# Shaping a nanobody against Sinobaca thioredoxin

The binder covers a patch of thioredoxin from Sinobaca where short helices meet loops. The helices present both nonpolar and polar side chains, and the adjoining loop offers exposed backbone for hydrogen bonding. All structures and outcomes here are computed, with binding judged from predicted complexes and never measured.

Target sequence: MEQINKEQLKQLKETSSGAVFYASPFCRTCQIAERVIEPMRKLYDVPFYKVNINEIPQEAVTEKIQSVPCLIVFKDGEPVKKMYTFDNPPYVLEQLHGELQSTLK

Starting nanobody (VHH): DVQLVESGGGLVQPGGSLRLSCAASESIISPSIMAWYRQGPGEQRELVAVITPGGIAFYADSVKGRFTISRDNAKNMVYLLMSNLRPEDTAVYYCNRLTEKPWGQGTQVTVSS

Modelled complex:
Amino acid sequence: MEQINKEQLKQLKETSSGAVFYASPFCRTCQIAERVIEPMRKLYDVPFYKVNINEIPQEAVTEKIQSVPCLIVFKDGEPVKKMYTFDNPPYVLEQLHGELQSTLK
Amino acid sequence: DVQLVESGGGLVQPGGSLRLSCAASESIISPSIMAWYRQGPGEQRELVAVITPGGIAFYADSVKGRFTISRDNAKNMVYLLMSNLRPEDTAVYYCNRLTEKPWGQGTQVTVSS
Repeated sequence: MEQINKEQLKQLKETSSGAVFYASPFCRTCQIAERVIEPMRKLYDVPFYKVNINEIPQEAVTEKIQSVPCLIVFKDGEPVKKMYTFDNPPYVLEQLHGELQSTLK
Repeated sequence: DVQLVESGGGLVQPGGSLRLSCAASESIISPSIMAWYRQGPGEQRELVAVITPGGIAFYADSVKGRFTISRDNAKNMVYLLMSNLRPEDTAVYYCNRLTEKPWGQGTQVTVSS
């Protein structure tokens, strides 16, 4: 996943659709979650980005992010899905498909 | 469910300092974005400080430069060091994960001559 900065995240959230994976360095559960999401993102014709929450702490306040890892799906700049649990890959895929099915490649 | 218990409040003179503590009943602090909130008399609860899992802080403008949030993940603790206290800092202070509910009992800070 491409890691993006504050300005790139702001541009995404203005009018774009995609998914943002919020993580922290040295976070084991974040590393496991990223490995689950990485093959799934390739199914959809929208970008999946990674944000280091420590670089953009205000984002946690704005999106009410309780913990990492966290994945938020944005449609037309609006958050439509927020996920914290990635230890069940079929469930994760089901949730992503529910929001992103229309973007299948 | 996890219980979060605030402590360290008290009566202090303007310009004084206090350190608030937040203890978790379980090891949940490490992956969490932790926050301090406060609620003054007749006021709505407001966000005071946030700390990320990596220890990066964000502060409300009203406390920036005077308050320091910190965390000790090994002890399941979050702290708020309050310096140069003012009467308008008088409030009940609450610690929580960055969320709207539920709230603990809080700890009272009173800044008065």

Numbering runs sequentially along each chain, without an antibody numbering scheme. Replacements always refer to the binder, and target residues are labelled as such.

At the start, the binder's CDR1 lies along target Q66 to V68, and its CDR2 covers the helical stretch from target N54 to V61. Framework L47 also touches target V61, while CDR3 reaches target A60, V61, K64 and Q66. This design is the first lead.

## 1. I33S

Set against the current lead, the I33S variant is predicted to bind far worse. In CDR1, I33 rests against target A60, I65, Q66 and S67, and its backbone hydrogen-bonds to that of Q66. With serine, no reliable complex emerges. Serine could make the same backbone bond, so the likely loss is isoleucine's nonpolar bulk.

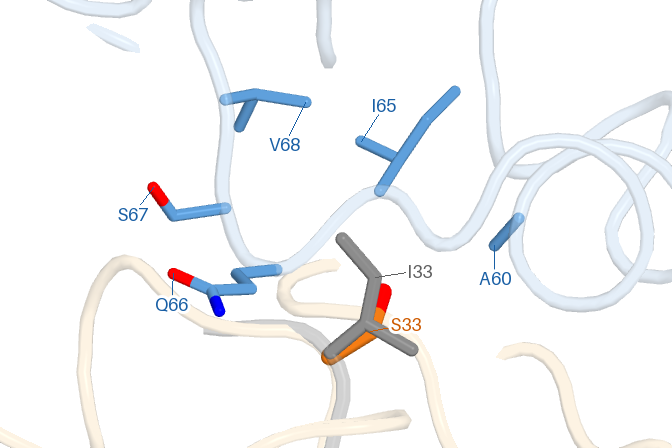
I33S laid onto the earlier pose near target A60 and I65 to V68, with the old side chain gray, the new one orange and target residues blue. Only one of the repeated predictions is pictured each time, with dashes for its possible hydrogen bonds; the text follows the consensus of the predictions, so the two can differ.

## 2. P31T

For P31T, the affinity prediction is an improvement over the current lead. This CDR1 position makes a backbone-to-backbone hydrogen bond with target V68 both before and after, while binder P53 loses its packing against V68. The contacts do not explain the gain, though removing proline's ring may let the loop settle more comfortably. P31T is carried forward.

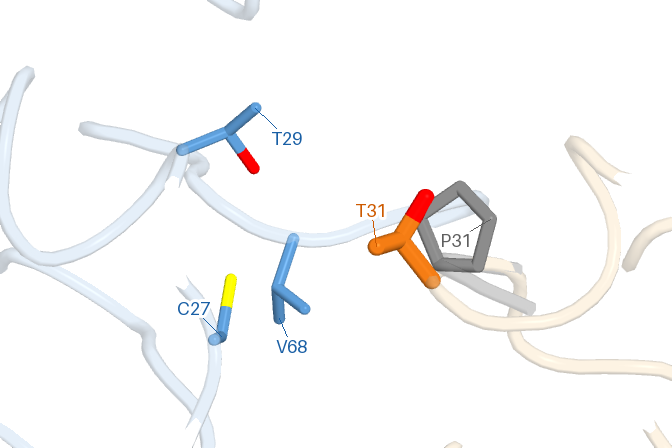
P31T beside target C27, T29 and V68.

## 3. T31S and R97H

If T31S and R97H are introduced, the predicted verdict is weaker binding. S31 keeps the backbone bond to target V68. In CDR3, H97 sits against target Q66, which arginine only grazed, and contact with target K64 shifts from binder T99 to L98. Nothing here clearly explains the decline, and either replacement could be responsible. The lead stands.

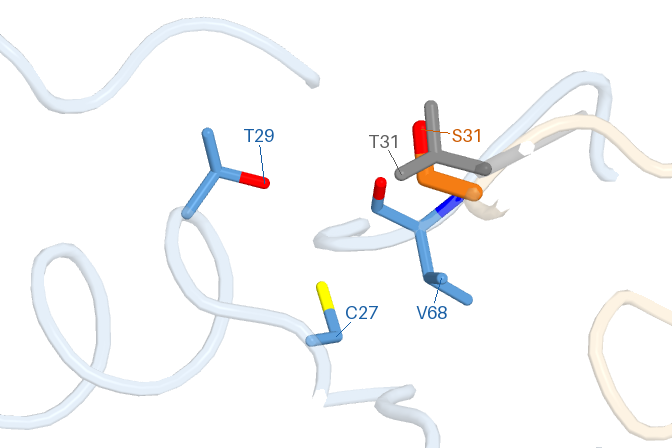
T31S beside target C27, T29 and V68.

## 4. T52Y and E100T

Predicted binding under T52Y and E100T is severely impaired, and the pair is dropped. In CDR2, T52 hydrogen-bonds to target N54 and fits against N54 and P57. In CDR3, E100 only brushes target Q66 in the current lead, having lost its original salt bridge to target K64. The variant has no dependable pose. A bulky ring at the snug position 52 is the likelier cause, though the pair does not isolate it.

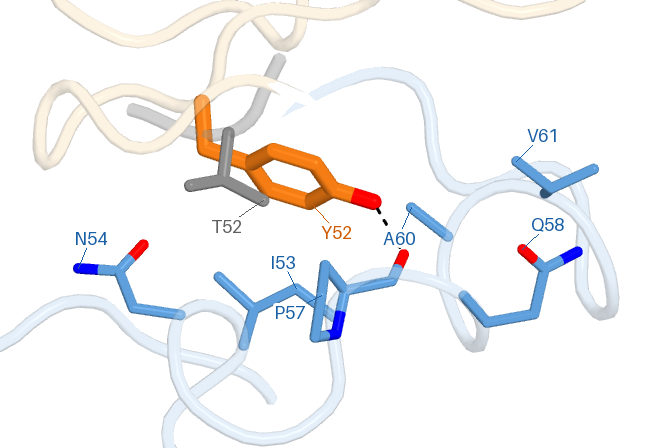
T52Y among target I53, N54, P57, Q58, A60 and V61.

## 5. G54P and L98M

Following G54P and L98M, computed affinity falls steeply, so the lead stays. The backbone of G54 in CDR2 hydrogen-bonds to target N54, and L98 in CDR3 covers target A60 and V61. The new complex cannot be placed with confidence. Proline restricts the backbone and lacks an amide hydrogen, while methionine changes the shape of a nonpolar contact; either could disturb the fit.

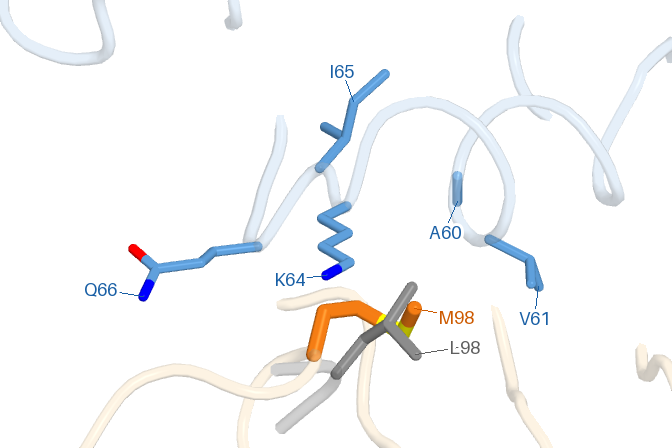
L98M near target A60, V61, K64, I65 and Q66.

## 6. T52I

With T52I, the binder is expected to grip the target far less well, and no trustworthy pose remains. Isoleucine keeps threonine's branching but is larger and has no hydroxyl. This lone replacement suggests that the site beside target N54 and P57 needs a hydrogen-bonding group, a compact side chain, or both. T52 stays.

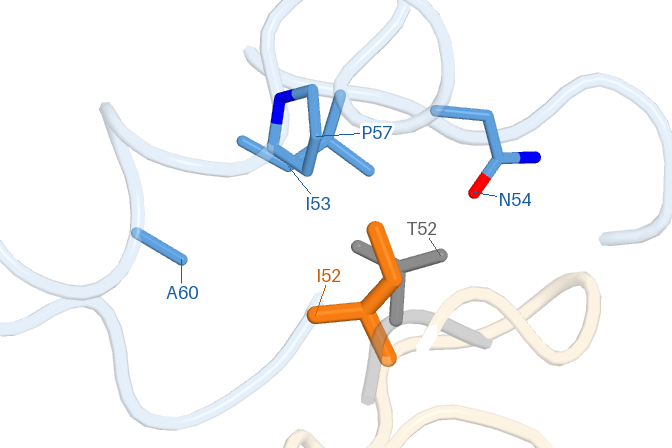
T52I near target I53, N54, P57 and A60.

## 7. G54L

Compared with the current lead, the G54L variant is indistinguishable in predicted binding. Leucine keeps the backbone bond to target N54 and adds packing against target P25 and N54. Binder P53 gains contact with target S24, while binder L98 loses target V61. There is apparently room for a side chain here, but filling it brings no net benefit, and glycine is kept.

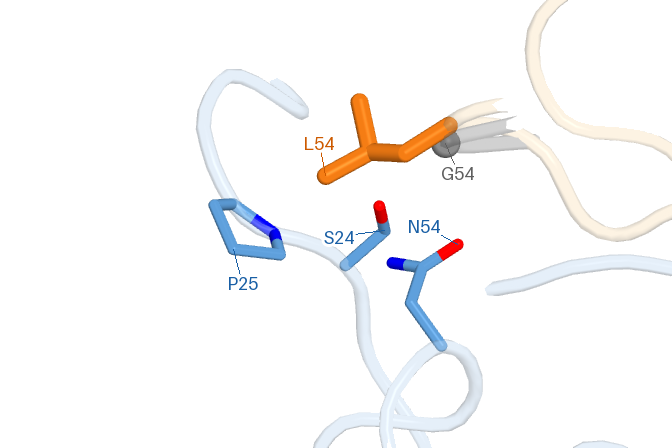
G54L beside target S24, P25 and N54.

## 8. T99S and E100S

The affinity forecast for T99S with E100S is a gain over the current lead. In CDR3, S99 keeps threonine's contact with target K64 and adds a backbone hydrogen bond to target Q66. S100 also hydrogen-bonds to Q66, which glutamate scarcely reached, and binder R97 now leans against it. Small polar residues plausibly let the loop close around the glutamine's amide, which can both donate and accept hydrogen bonds. Both replacements are carried forward, with the credit shared.

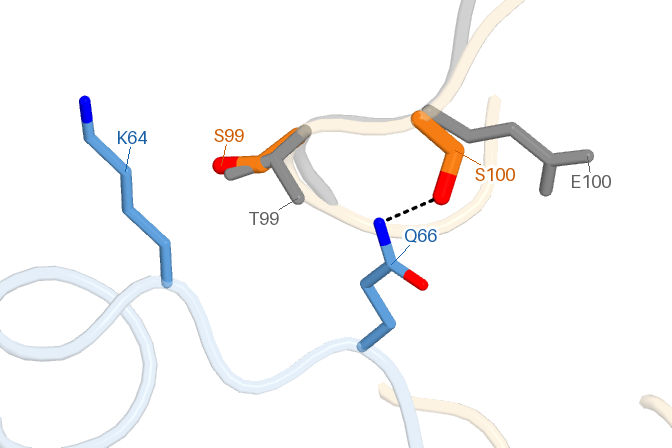
T99S and E100S beside target K64 and Q66.

## 9. P53L

If P53L is introduced, the prediction is a large impairment. In CDR2, P53 only skims target S24, I53, N54 and V68. With leucine the binder adopts a different pose, in which L53 just reaches target L104 near the chain's end. Proline probably matters by shaping the loop or by fitting a tight space, and it is retained.

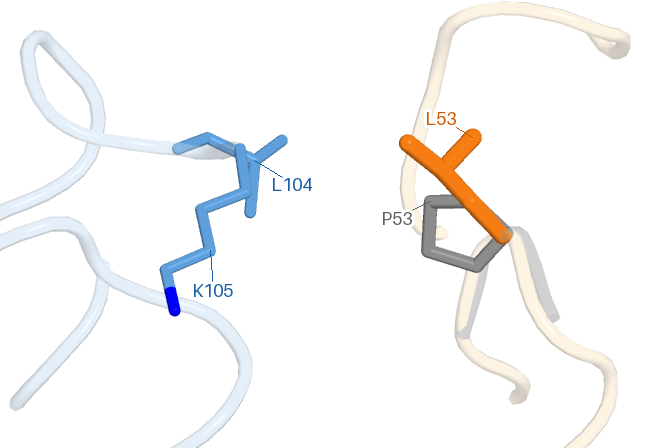
P53L near target L104 and K105, with the old binder laid onto the new pose.

## 10. I56G and S100T

Modelled binding under I56G and S100T is greatly improved. In CDR2, I56 lay against target N54 and P57, which glycine hardly touches, and binder T52 now gains packing against target I53. T100 preserves the hydrogen bond to target Q66. Removing bulk may let CDR2 seat more closely, although threonine's added methyl could also contribute. Both enter the lead.

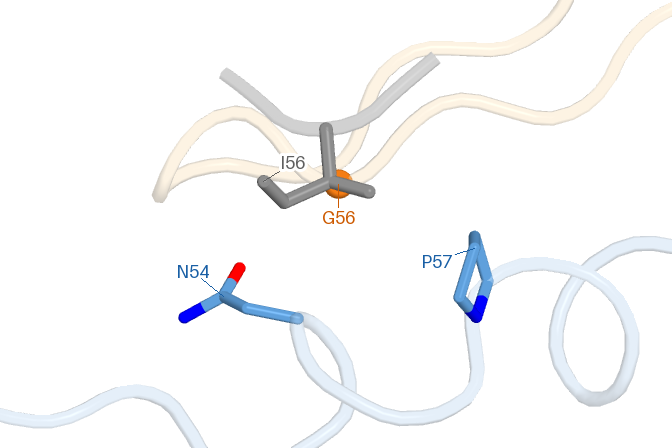
I56G beside target N54 and P57.

## 11. A57M and R97Y

After A57M and R97Y, predicted affinity decreases relative to the current lead, and neither is kept. Position 57 in CDR2 makes only glancing contact with target P57, as either alanine or methionine. R97 lay against target Q66, but tyrosine finds no stable partner on the target. That lost contact is a plausible cause, though not an isolated one.

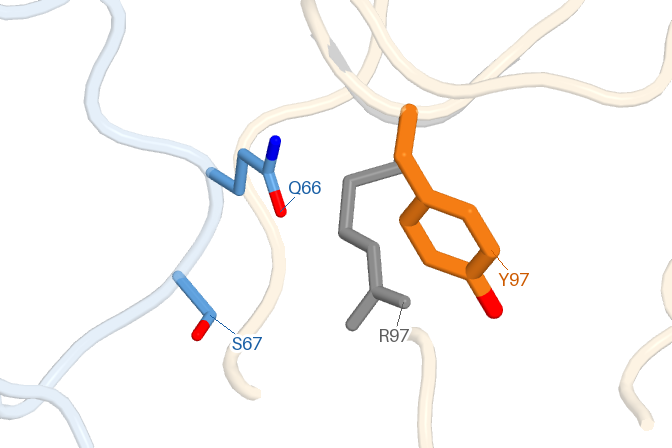
R97Y near target Q66 and S67.

## 12. V50K and R97F

With V50K and R97F, the binder's modelled grip is much weaker, and the lead is unchanged. V50 in CDR2 meets target V61, and R97 meets target Q66; after the replacements, the pose is too uncertain to read. Lysine would bring a charge into a nonpolar contact, and phenylalanine replaces a flexible, charged side chain with a rigid ring. Both are plausible liabilities.

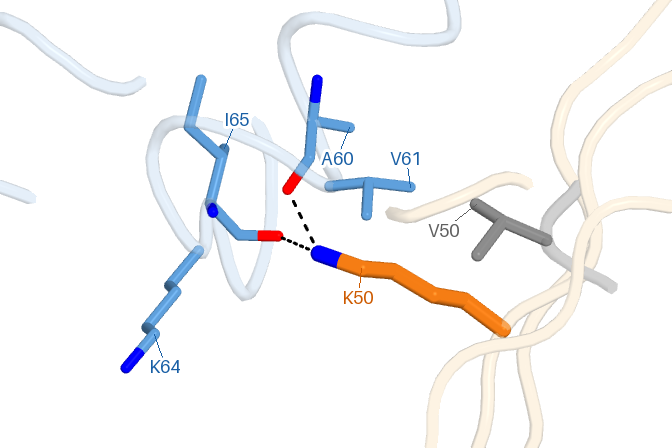
V50K near target A60, V61, K64 and I65.

## 13. A57Y and S99E

Against the current lead, the variant with A57Y and S99E is predicted to bind about equally well. Like alanine, Y57 merely grazes target P57. E99 retains the backbone bond to target Q66 and rests against target K64, without forming a salt bridge. Both positions seem tolerant, perhaps because 57 is peripheral and 99 bonds through its backbone. Neither replacement is adopted.

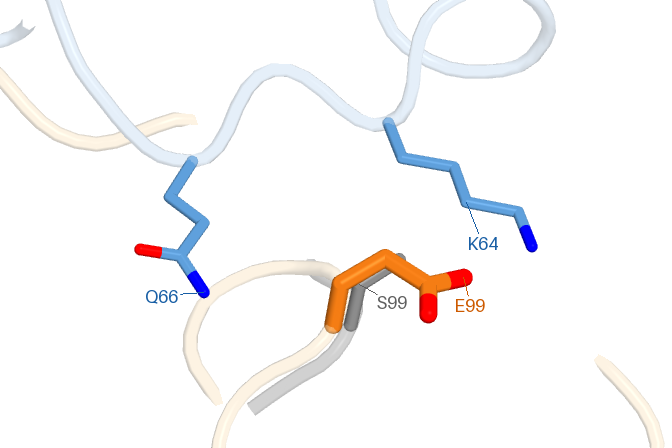
S99E beside target K64 and Q66.

## 14. F58Y and R97S

The affinity estimate for F58Y with R97S is a decline from the current lead. In CDR2, tyrosine covers target P57, Q58 and V61 just as phenylalanine did. S97, however, loses steady contact with the target. Binder S99 and T100 both lose their hydrogen bonds to target Q66, although S99 now rests against it. This suggests that arginine helps organize CDR3, without ruling out a cost from tyrosine. The pair is set aside.

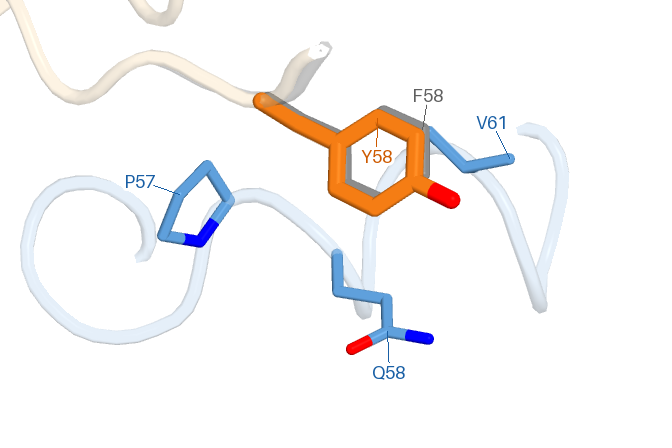
F58Y against target P57, Q58 and V61.

## 15. G56I and T100G

If G56I and T100G are introduced, binding is expected to be much worse. The restored isoleucine again touches target N54 and P57, and binder T52 loses target I53. G100 gives up the hydrogen bond to target Q66, and binder R97 loses its packing there, while binder L98 gains a backbone bond to Q66. Crowding in CDR2 and a missing hydroxyl in CDR3 may both contribute. The lead holds.

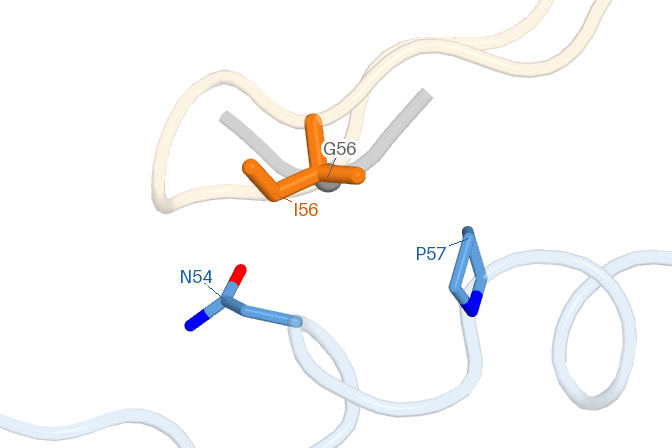
G56I beside target N54 and P57.

## 16. T52S and A57Y

Under T52S and A57Y, predicted binding is sharply reduced, and neither is retained. S52 keeps its hydrogen bond and packing with target N54 but no longer reaches target I53 or P57. Binder R97 also loses target Q66. Y57 remains peripheral and was tolerated alongside S99E, so suspicion falls on the missing methyl at 52. A hydroxyl alone seems insufficient.

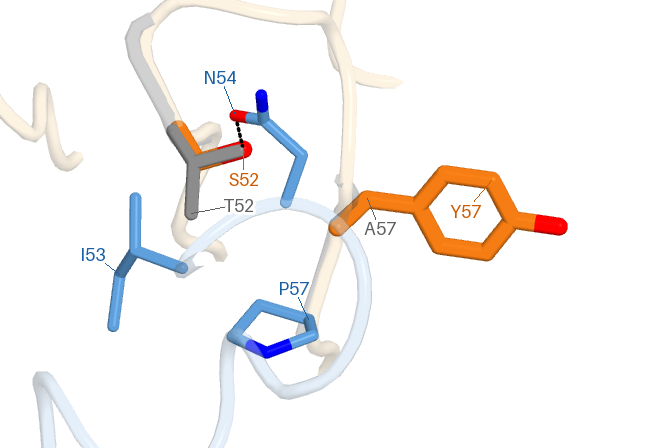
T52S, from the variant also carrying A57Y, near target I53, N54 and P57.

## The resulting design

The best design is variant 10, which differs from the start by P31T, I56G, T99S and E100T. It is predicted to bind far better than the starting nanobody, with a confidently modelled interface.

Final sequence: DVQLVESGGGLVQPGGSLRLSCAASESIISTSIMAWYRQGPGEQRELVAVITPGGGAFYADSVKGRFTISRDNAKNMVYLLMSNLRPEDTAVYYCNRLSTKPWGQGTQVTVSS

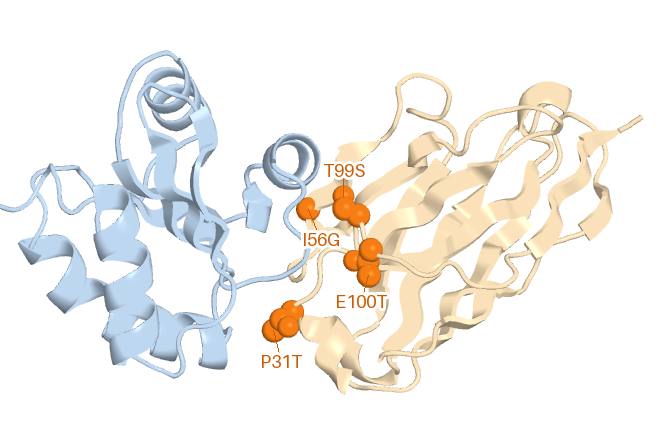
The whole final complex, with the target pale blue, the binder pale orange and side chains that differ from the start shown as orange spheres.

## What this target wants from a binder

The predictions favor nonpolar coverage of the target's helical face around P57, A60 and V61. Binder I33, L47, V50, F58 and L98 provide it, and the evidence for keeping bulk is clearest at I33.

Around target N54, they favor binder T52, whose hydroxyl and methyl together suit a tight site, along with P53 and a backbone bond from position 54. Glycine at 56 is favored in combination with T100.

Along the target's loop, they favor backbone pairing of binder T31 with target V68 and of binder I33 with target Q66. The same glutamine is best served by R97, the backbone of position 99 and a small hydroxyl-bearing residue at 100.

The predictions argue against shrinking I33, replacing T52 or putting leucine at 53. Lysine at 50, proline at 54, methionine at 98, losing R97, and isoleucine at 56 with glycine at 100 are also suspect, though each was seen only alongside another replacement. Extra contact alone is no guide: G54L adds packing without any predicted gain.